The target was the chemotaxis phosphatase CheX-like domain-containing protein from Acidobacterium.

Target sequence: MKWRKCWESHMPERNTERNYDQMFAEAVGSVLETMFFTAPLGLAEEGSGGACMGARVAFRGSPSGQVRLCLSEASAQLLAAGFLGEDEESLSPEQTGLVVCELANMLCGSLLSQLESQEHFDLATPQLDQDAPPPPEQAPVAAQSFELENGVLHVSLYLESAA

Starting minibinder: MSLKDMMREVHRRYLLEFLEIRREVKDDQELNRLLNELIEFFQDMYKNLDDDDEEAFDKFKEEFEKRVDEIEEELEEYHKRKKKRKR

Predicted structure:
Amino acid sequence: MKWRKCWESHMPERNTERNYDQMFAEAVGSVLETMFFTAPLGLAEEGSGGACMGARVAFRGSPSGQVRLCLSEASAQLLAAGFLGEDEESLSPEQTGLVVCELANMLCGSLLSQLESQEHFDLATPQLDQDAPPPPEQAPVAAQSFELENGVLHVSLYLESAA
Amino acid sequence: MSLKDMMREVHRRYLLEFLEIRREVKDDQELNRLLNELIEFFQDMYKNLDDDDEEAFDKFKEEFEKRVDEIEEELEEYHKRKKKRKR
């Protein structure tokens, strides 16, 4: 019991530094496993080239901001097939887009619950990048890429400055 | 068509409808909560449903119909509220 007081005085503060890499890994791992029946293969060193699908979810709270994701068409089709229980070749671009939006919704919810577990956030409807405002000019507070079976999933978190 | 094939078709069709409803009801937290629960229910049941287990299929159908009825009722109330506010 004495070590608890020593622990508090000699350990970093409870929120010494946010471990965004761990937050992203937990969010992506949990969402993909429970809802898409798959798992990331690991961290990716760089994003993939070629056609890219993206979506974003804005949120309001303390803090406000947005989550954005980007992935190859191949990864989007694979994830959509898993989510819907379908073969990849039977999916339309519209169906794939709906699922990519839902992935963004789930990732945003997961990340925010880890960021401020006791804070209430109001999430806006997910939007594909073609329907959304451009990303903020400032850099994201965190971003991570994950290797998937058919490409790379990139996730970014943007936080707004306090007004 | 096997039981699994029928379940796959039902699963896909209704999930797509639920995702469309989420786009429509972005401003209603209760409907979004019900949708989250329904999507989770679908994914859990689909993952665990055995092809040859007719009893599990009947239970799934019964619970599914109950949840869909709940969402349809809330969606009807949502549209009534939106009509009144738009006037």

All structures and changes in binding described here were computational predictions, not laboratory measurements.

Leu19Val, in the binder's first helix, was predicted to strengthen binding. Leucine had packed against target Leu98, Val99 and Glu102; valine kept these and added Phe83. The pose shifted, with binder Arg8 moving from target Gly85 to Phe37, His11 trading Leu84 for Phe37 and Phe83, and Arg12 leaving Glu86. The shorter side chain may have let the helix settle differently. This mutant became the parent.

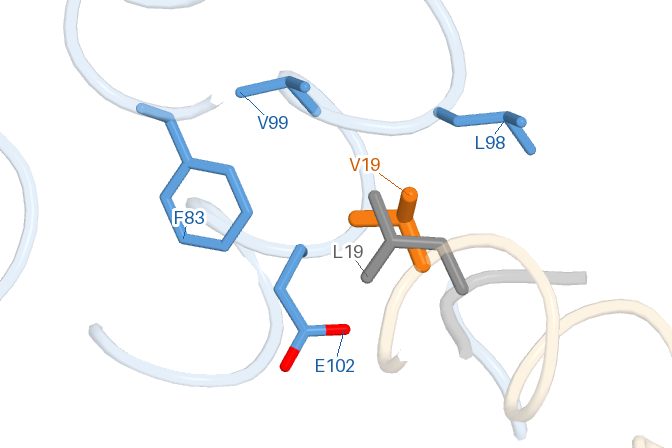
Leu19Val with target Phe83, Leu98, Val99 and Glu102 (old side chain gray, new one orange, target residues blue). Throughout, dashed lines are the polar contacts of just the one model drawn; the text counts only contacts that most of the models share.

Gln43Phe, in the second helix, made the design far less likely to bind, by the model. In the parent, glutamine hydrogen-bonded to target Thr34 and lay against Thr34 and Met35. Phenylalanine could offer no such bond, and the mutant could not be placed reliably on the target.

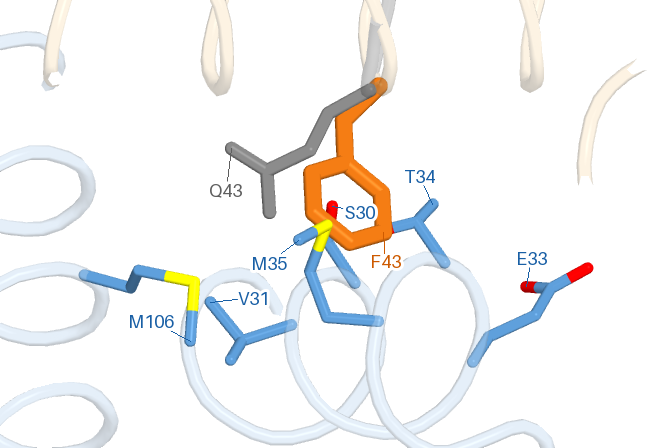
Gln43Phe, laid onto the parent's pose, with target Ser30, Val31, Glu33, Thr34, Met35 and Met106.

Asn32Asp, also in the second helix, was predicted to be strongly deleterious. The asparagine had only grazed target Thr125, yet the mutant's binding mode was uncertain. The added negative charge may have mattered, but so faint a contact did not explain the loss.

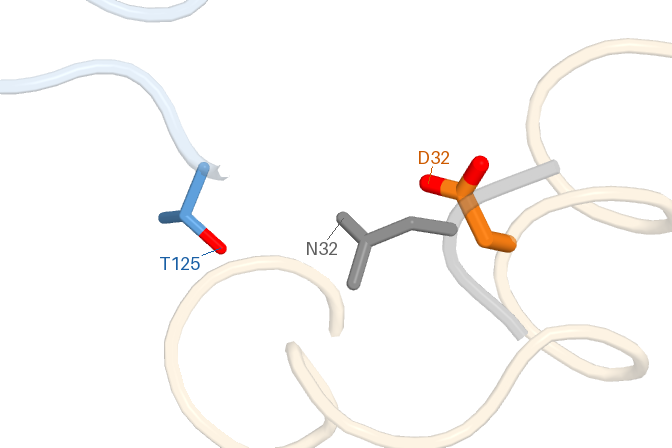
Asn32Asp beside target Thr125.

Gln43Leu was predicted to weaken binding greatly, and no dependable complex emerged. Leucine is close to glutamine in size, which suggested that losing the amide and its hydrogen bond to target Thr34 mattered more than bulk.

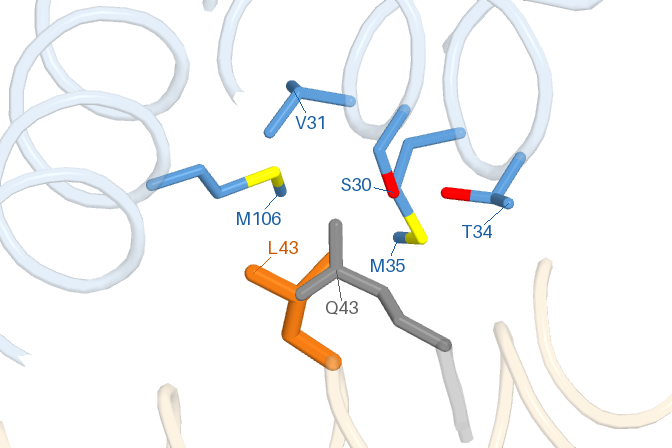
Gln43Leu with target Ser30, Val31, Thr34, Met35 and Met106.

With Arg23Val, in the first helix, the model rated binding much less likely. Valine still touched target Leu98 but could not replace arginine's salt bridge to Glu94. Binder Leu15 gained target Phe83, while His11 lost it and Val19 lost Val99 and Glu102. The charge pair had probably helped anchor this end of the helix.

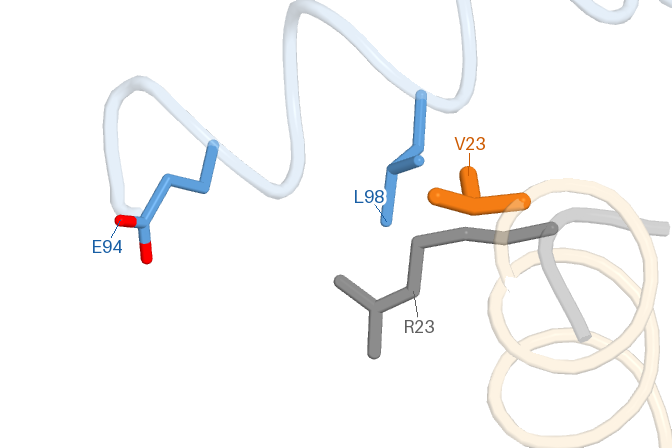
Arg23Val with target Glu94 and Leu98.

His11Leu, Leu15Asn and Arg23Lys, made together in the first helix, were predicted to be beneficial. Leu11 kept histidine's packing on target Met35 and Phe37, giving up Phe83 and a hydrogen bond to the Met35 backbone. Where Leu15 had touched Met35, Asn15 lay against Phe83 and hydrogen-bonded to its backbone. Lys23 preserved the Glu94 salt bridge and the Leu98 contact. Binder Arg12 also gained target Gly85 and Phe18 gained Glu102, while Val19 lost Val99. No single mutation could be credited, and all three passed into the new parent.

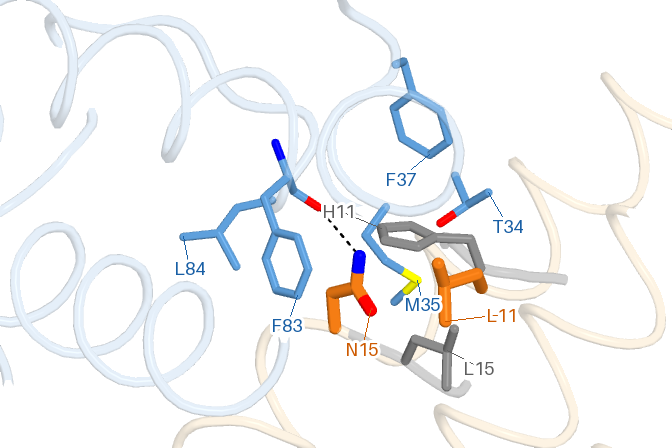
His11Leu and Leu15Asn with target Thr34, Met35, Phe37, Phe83 and Leu84.

Combining Arg12Thr, Phe18Tyr and Gln43Val sharply weakened predicted binding and left the pose unresolved. In the parent, Arg12 had hydrogen-bonded to the backbone of target Gly82 and packed on Leu84 and Gly85, and Phe18 had touched Glu102. Removing Gln43's bond to target Thr34 was a plausible cause, given the earlier mutants, but the other two changes could have contributed.

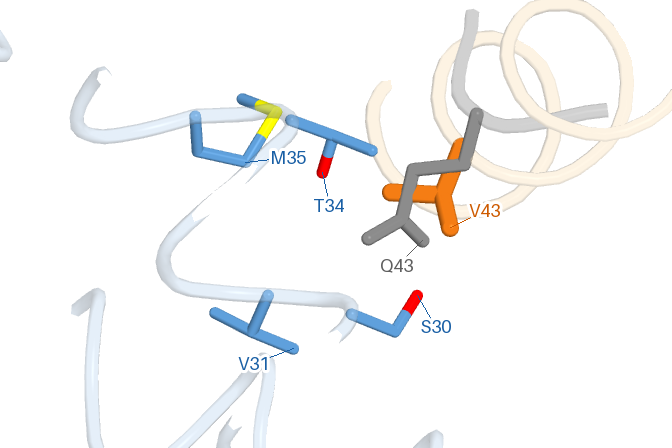
Gln43Val with target Ser30, Val31, Thr34 and Met35.

Gln43Trp was predicted to be highly deleterious, again without a trustworthy pose. Tryptophan can donate a hydrogen bond, but its large, rigid ring probably could not reproduce glutamine's fit against target Thr34 and Met35.

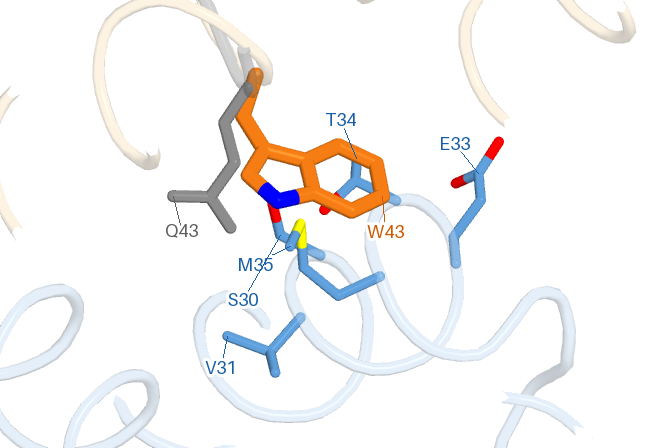
Gln43Trp, laid onto the parent's pose, with target Ser30, Val31, Glu33, Thr34 and Met35.

The mutant carrying Arg12Tyr, Asn15Leu and Lys26His was far less likely to bind, by the model. Tyr12 kept arginine's contacts with target Gly82, Leu84 and Gly85 and added Phe37. His26, in the loop after the first helix, kept lysine's packing and backbone hydrogen bond with Thr125, and binder Arg22 gained packing on Glu102. Leu15 still touched target Phe83 but lost the hydrogen bond to its backbone. That was the clearest loss, though it was not tested alone.

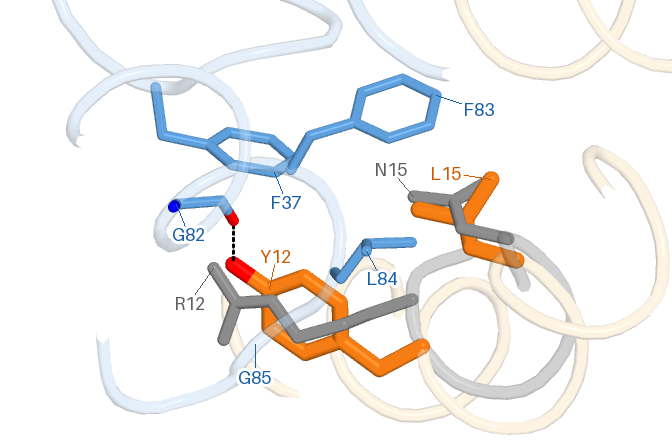
Arg12Tyr and Asn15Leu with target Phe37, Gly82, Phe83, Leu84 and Gly85.

Leu16Tyr, in the first helix, was predicted to weaken binding. Both side chains rested on target Leu84. Binder Arg12 lost Gly85, while Arg22, Phe42 and Tyr46 picked up target Glu102, Thr34 and Glu33, respectively. The larger ring may have nudged the binder into a poorer fit despite these additions.

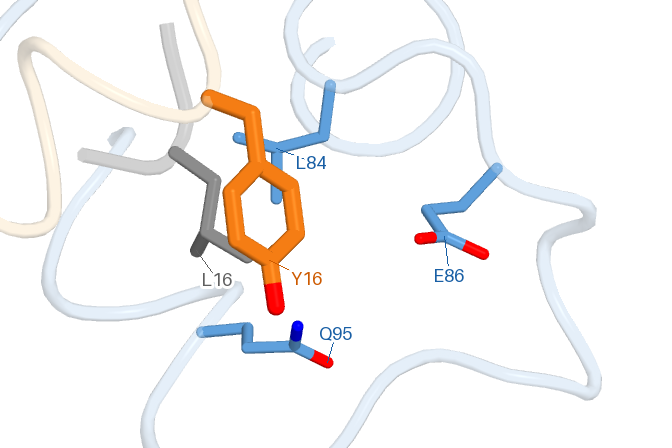
Leu16Tyr with target Leu84, Glu86 and Gln95.

Gln43Phe, now made on the current parent, was predicted to be strongly deleterious. This time the ring was modelled against target Val31, Thr34, Met35 and Met106. However, the hydrogen bond to Thr34 disappeared, as did binder Lys47's bond to Ser30 and Val19's contact with Glu102. Wider hydrophobic packing apparently did not compensate for the polar interactions.

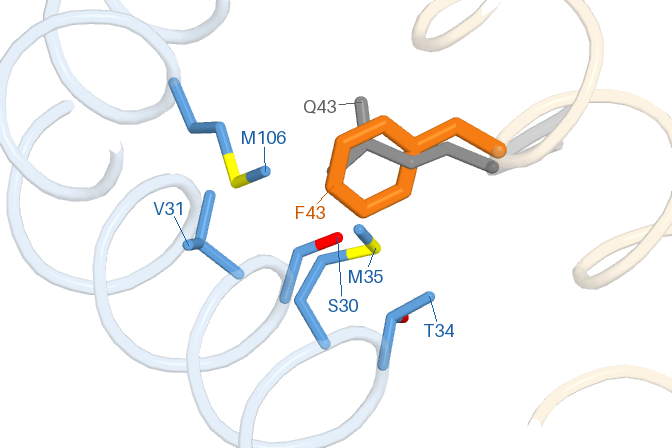
Gln43Phe with target Ser30, Val31, Thr34, Met35 and Met106.

Tyr46Ile, in the second helix, lowered the modelled likelihood of binding. Isoleucine touched target Thr34 as tyrosine had, but binder Val19 lost Glu102. The broad ring may have supported the pose better, although the local contacts showed no clear cause.

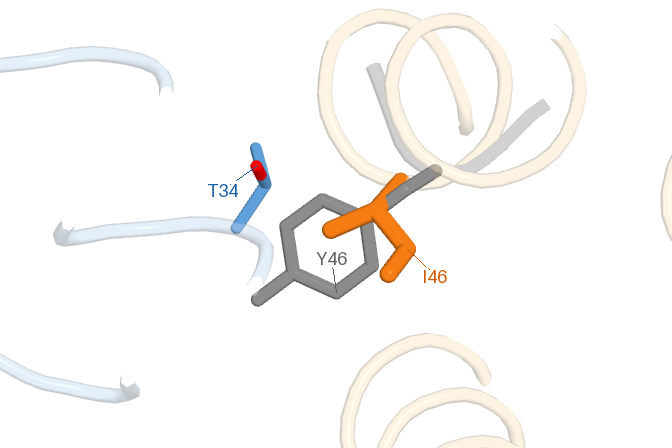
Tyr46Ile beside target Thr34.

Glu20Asp, in the first helix, was predicted to be deleterious. Either acid only brushed target Leu98, so the contacts offered no explanation. Aspartate's lower helix propensity was one possible reason.

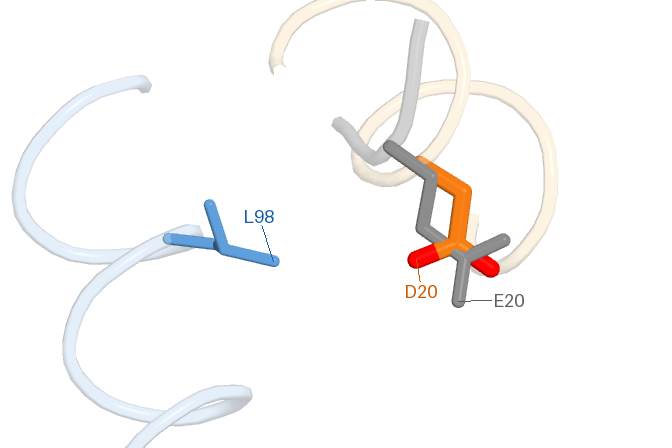
Glu20Asp beside target Leu98.

Arg12Gln made the design more likely to bind, by the model. Glutamine retained the hydrogen bond to the target's Gly82 backbone and the packing on Leu84 and Gly85, so the position evidently did not need a positive charge. Packing on target Glu102 passed from binder Phe18 to Arg22, which may have contributed to the gain. This mutant became the parent.

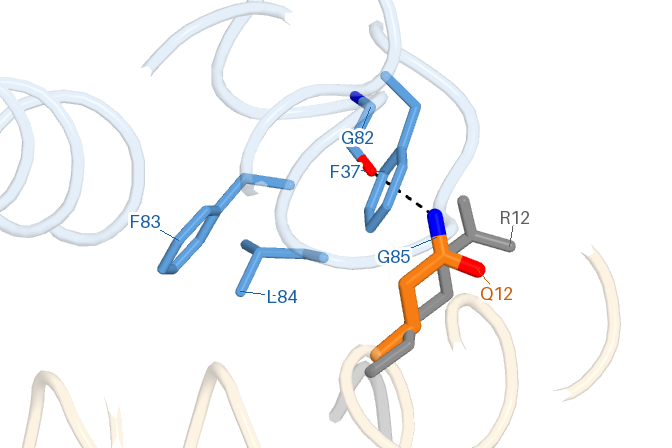
Arg12Gln with target Phe37, Gly82, Phe83, Leu84 and Gly85.

Together, Ile39Asn, Gln43Phe and Glu73Lys were predicted to weaken binding. In the second helix, Asn39 exchanged isoleucine's packing on target Met35 and Met106 for a hydrogen bond to Glu102. Phe43 lay against Ser30, Val31 and Thr34 without glutamine's hydrogen bond or Met35 contact. Position 73, in the third helix, had no lasting target contact with either residue. Binder Leu11 and Phe42 both lost target Phe37, and Arg22 lost its packing on Glu102, though Phe42 gained Thr34. Poorer coverage of the hydrophobic patch was a plausible cause, but could not be assigned to one mutation.

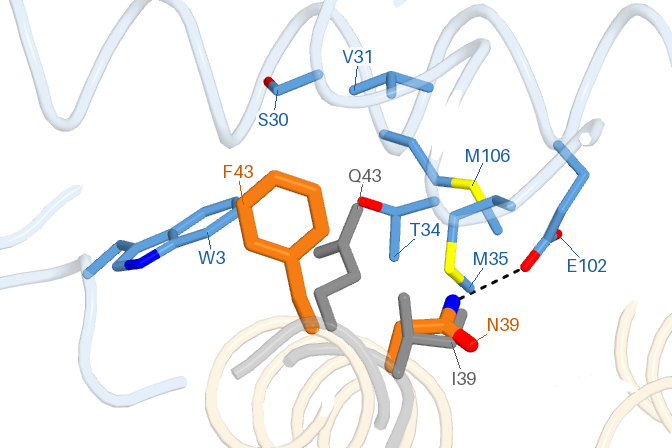
Gln43Phe and Ile39Asn with target Trp3, Ser30, Val31, Thr34, Met35, Glu102 and Met106.

Lys23Met, Asn36Ala and Phe42Ile in combination were predicted to weaken binding severely, and gave no credible complex. The first removed the charge that paired with target Glu94, the second removed the amide that hydrogen-bonded to Asn105, and the third replaced a ring packed on Met35 and Phe37. Their separate costs were unknown, though the outcome agreed with that of Arg23Val.

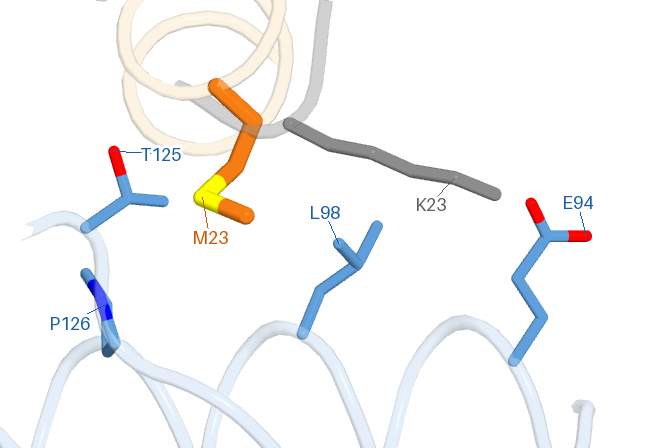
Lys23Met with target Glu94, Leu98, Thr125 and Pro126.

With Leu11Ala, Arg22His and Phe42Leu, the design was much less likely to bind, by the model. Ala11 no longer reached target Met35 or Phe37, and Leu42 kept only Met35 of that pair. His22 made a hydrogen bond to Glu102 in place of arginine's salt bridge and packing on Glu102 and Pro126. Binder Phe18 regained Glu102, but Ile39 lost Met35 and Gln43 lost its bond to Thr34. Shrinking these side chains together probably loosened both helices' hold on the target.

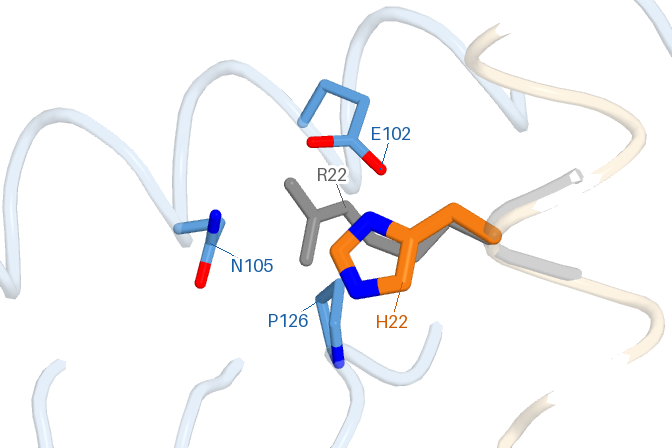
Arg22His with target Glu102, Asn105 and Pro126.

The best design was the Arg12Gln mutant, which also carried His11Leu, Leu15Asn, Leu19Val and Arg23Lys. Its interface was modelled with confidence, and it was predicted to be far more likely to bind than the starting design.

Final sequence: MSLKDMMREVLQRYNLEFVEIRKEVKDDQELNRLLNELIEFFQDMYKNLDDDDEEAFDKFKEEFEKRVDEIEEELEEYHKRKKKRKR

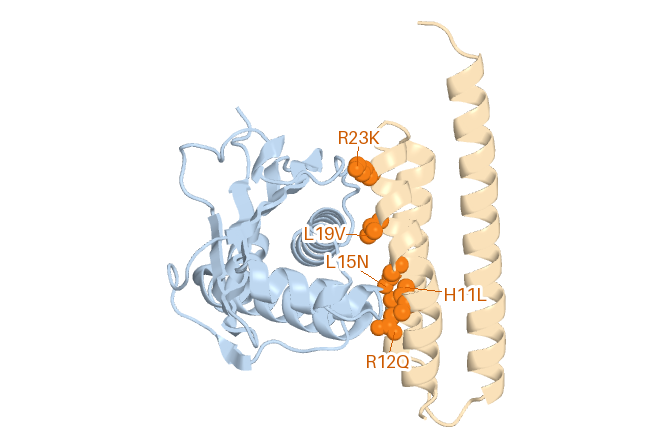
The final complex, with the target in pale blue, the binder in pale orange and side chains that differ from the start as orange spheres.

The predictions favored a binder that covered the target's hydrophobic surface with two helices and secured them with polar contacts. Binder Leu11, Ile39 and Phe42 provided substantial nonpolar side chains over target Met35 and the neighboring Phe37 or Met106. Leu16 suited target Leu84 better than tyrosine did, a compact Val19 fitted against Phe83, Leu98 and Glu102, and Tyr46 was preferred to isoleucine beside Thr34.

Among the polar positions, binder Gln43, hydrogen-bonded to target Thr34, had the strongest support, since every replacement tried was unfavorable. A positive charge at binder position 23, opposite target Glu94, and a neutral glutamine at position 12, by the Gly82 backbone, were also favored. Binder Asn15 on the Phe83 backbone, Arg22 on Glu102 and Asn36 on Asn105 appeared useful, but were changed only in combinations. Lys26 and Lys47 added hydrogen bonds to target Thr125 and Ser30.

The predictions argued against trading these polar contacts for hydrophobic bulk, shrinking the side chains over target Met35 and Phe37, and placing aspartate at binder position 20 or 32, even though both lay at the fringe of the interface.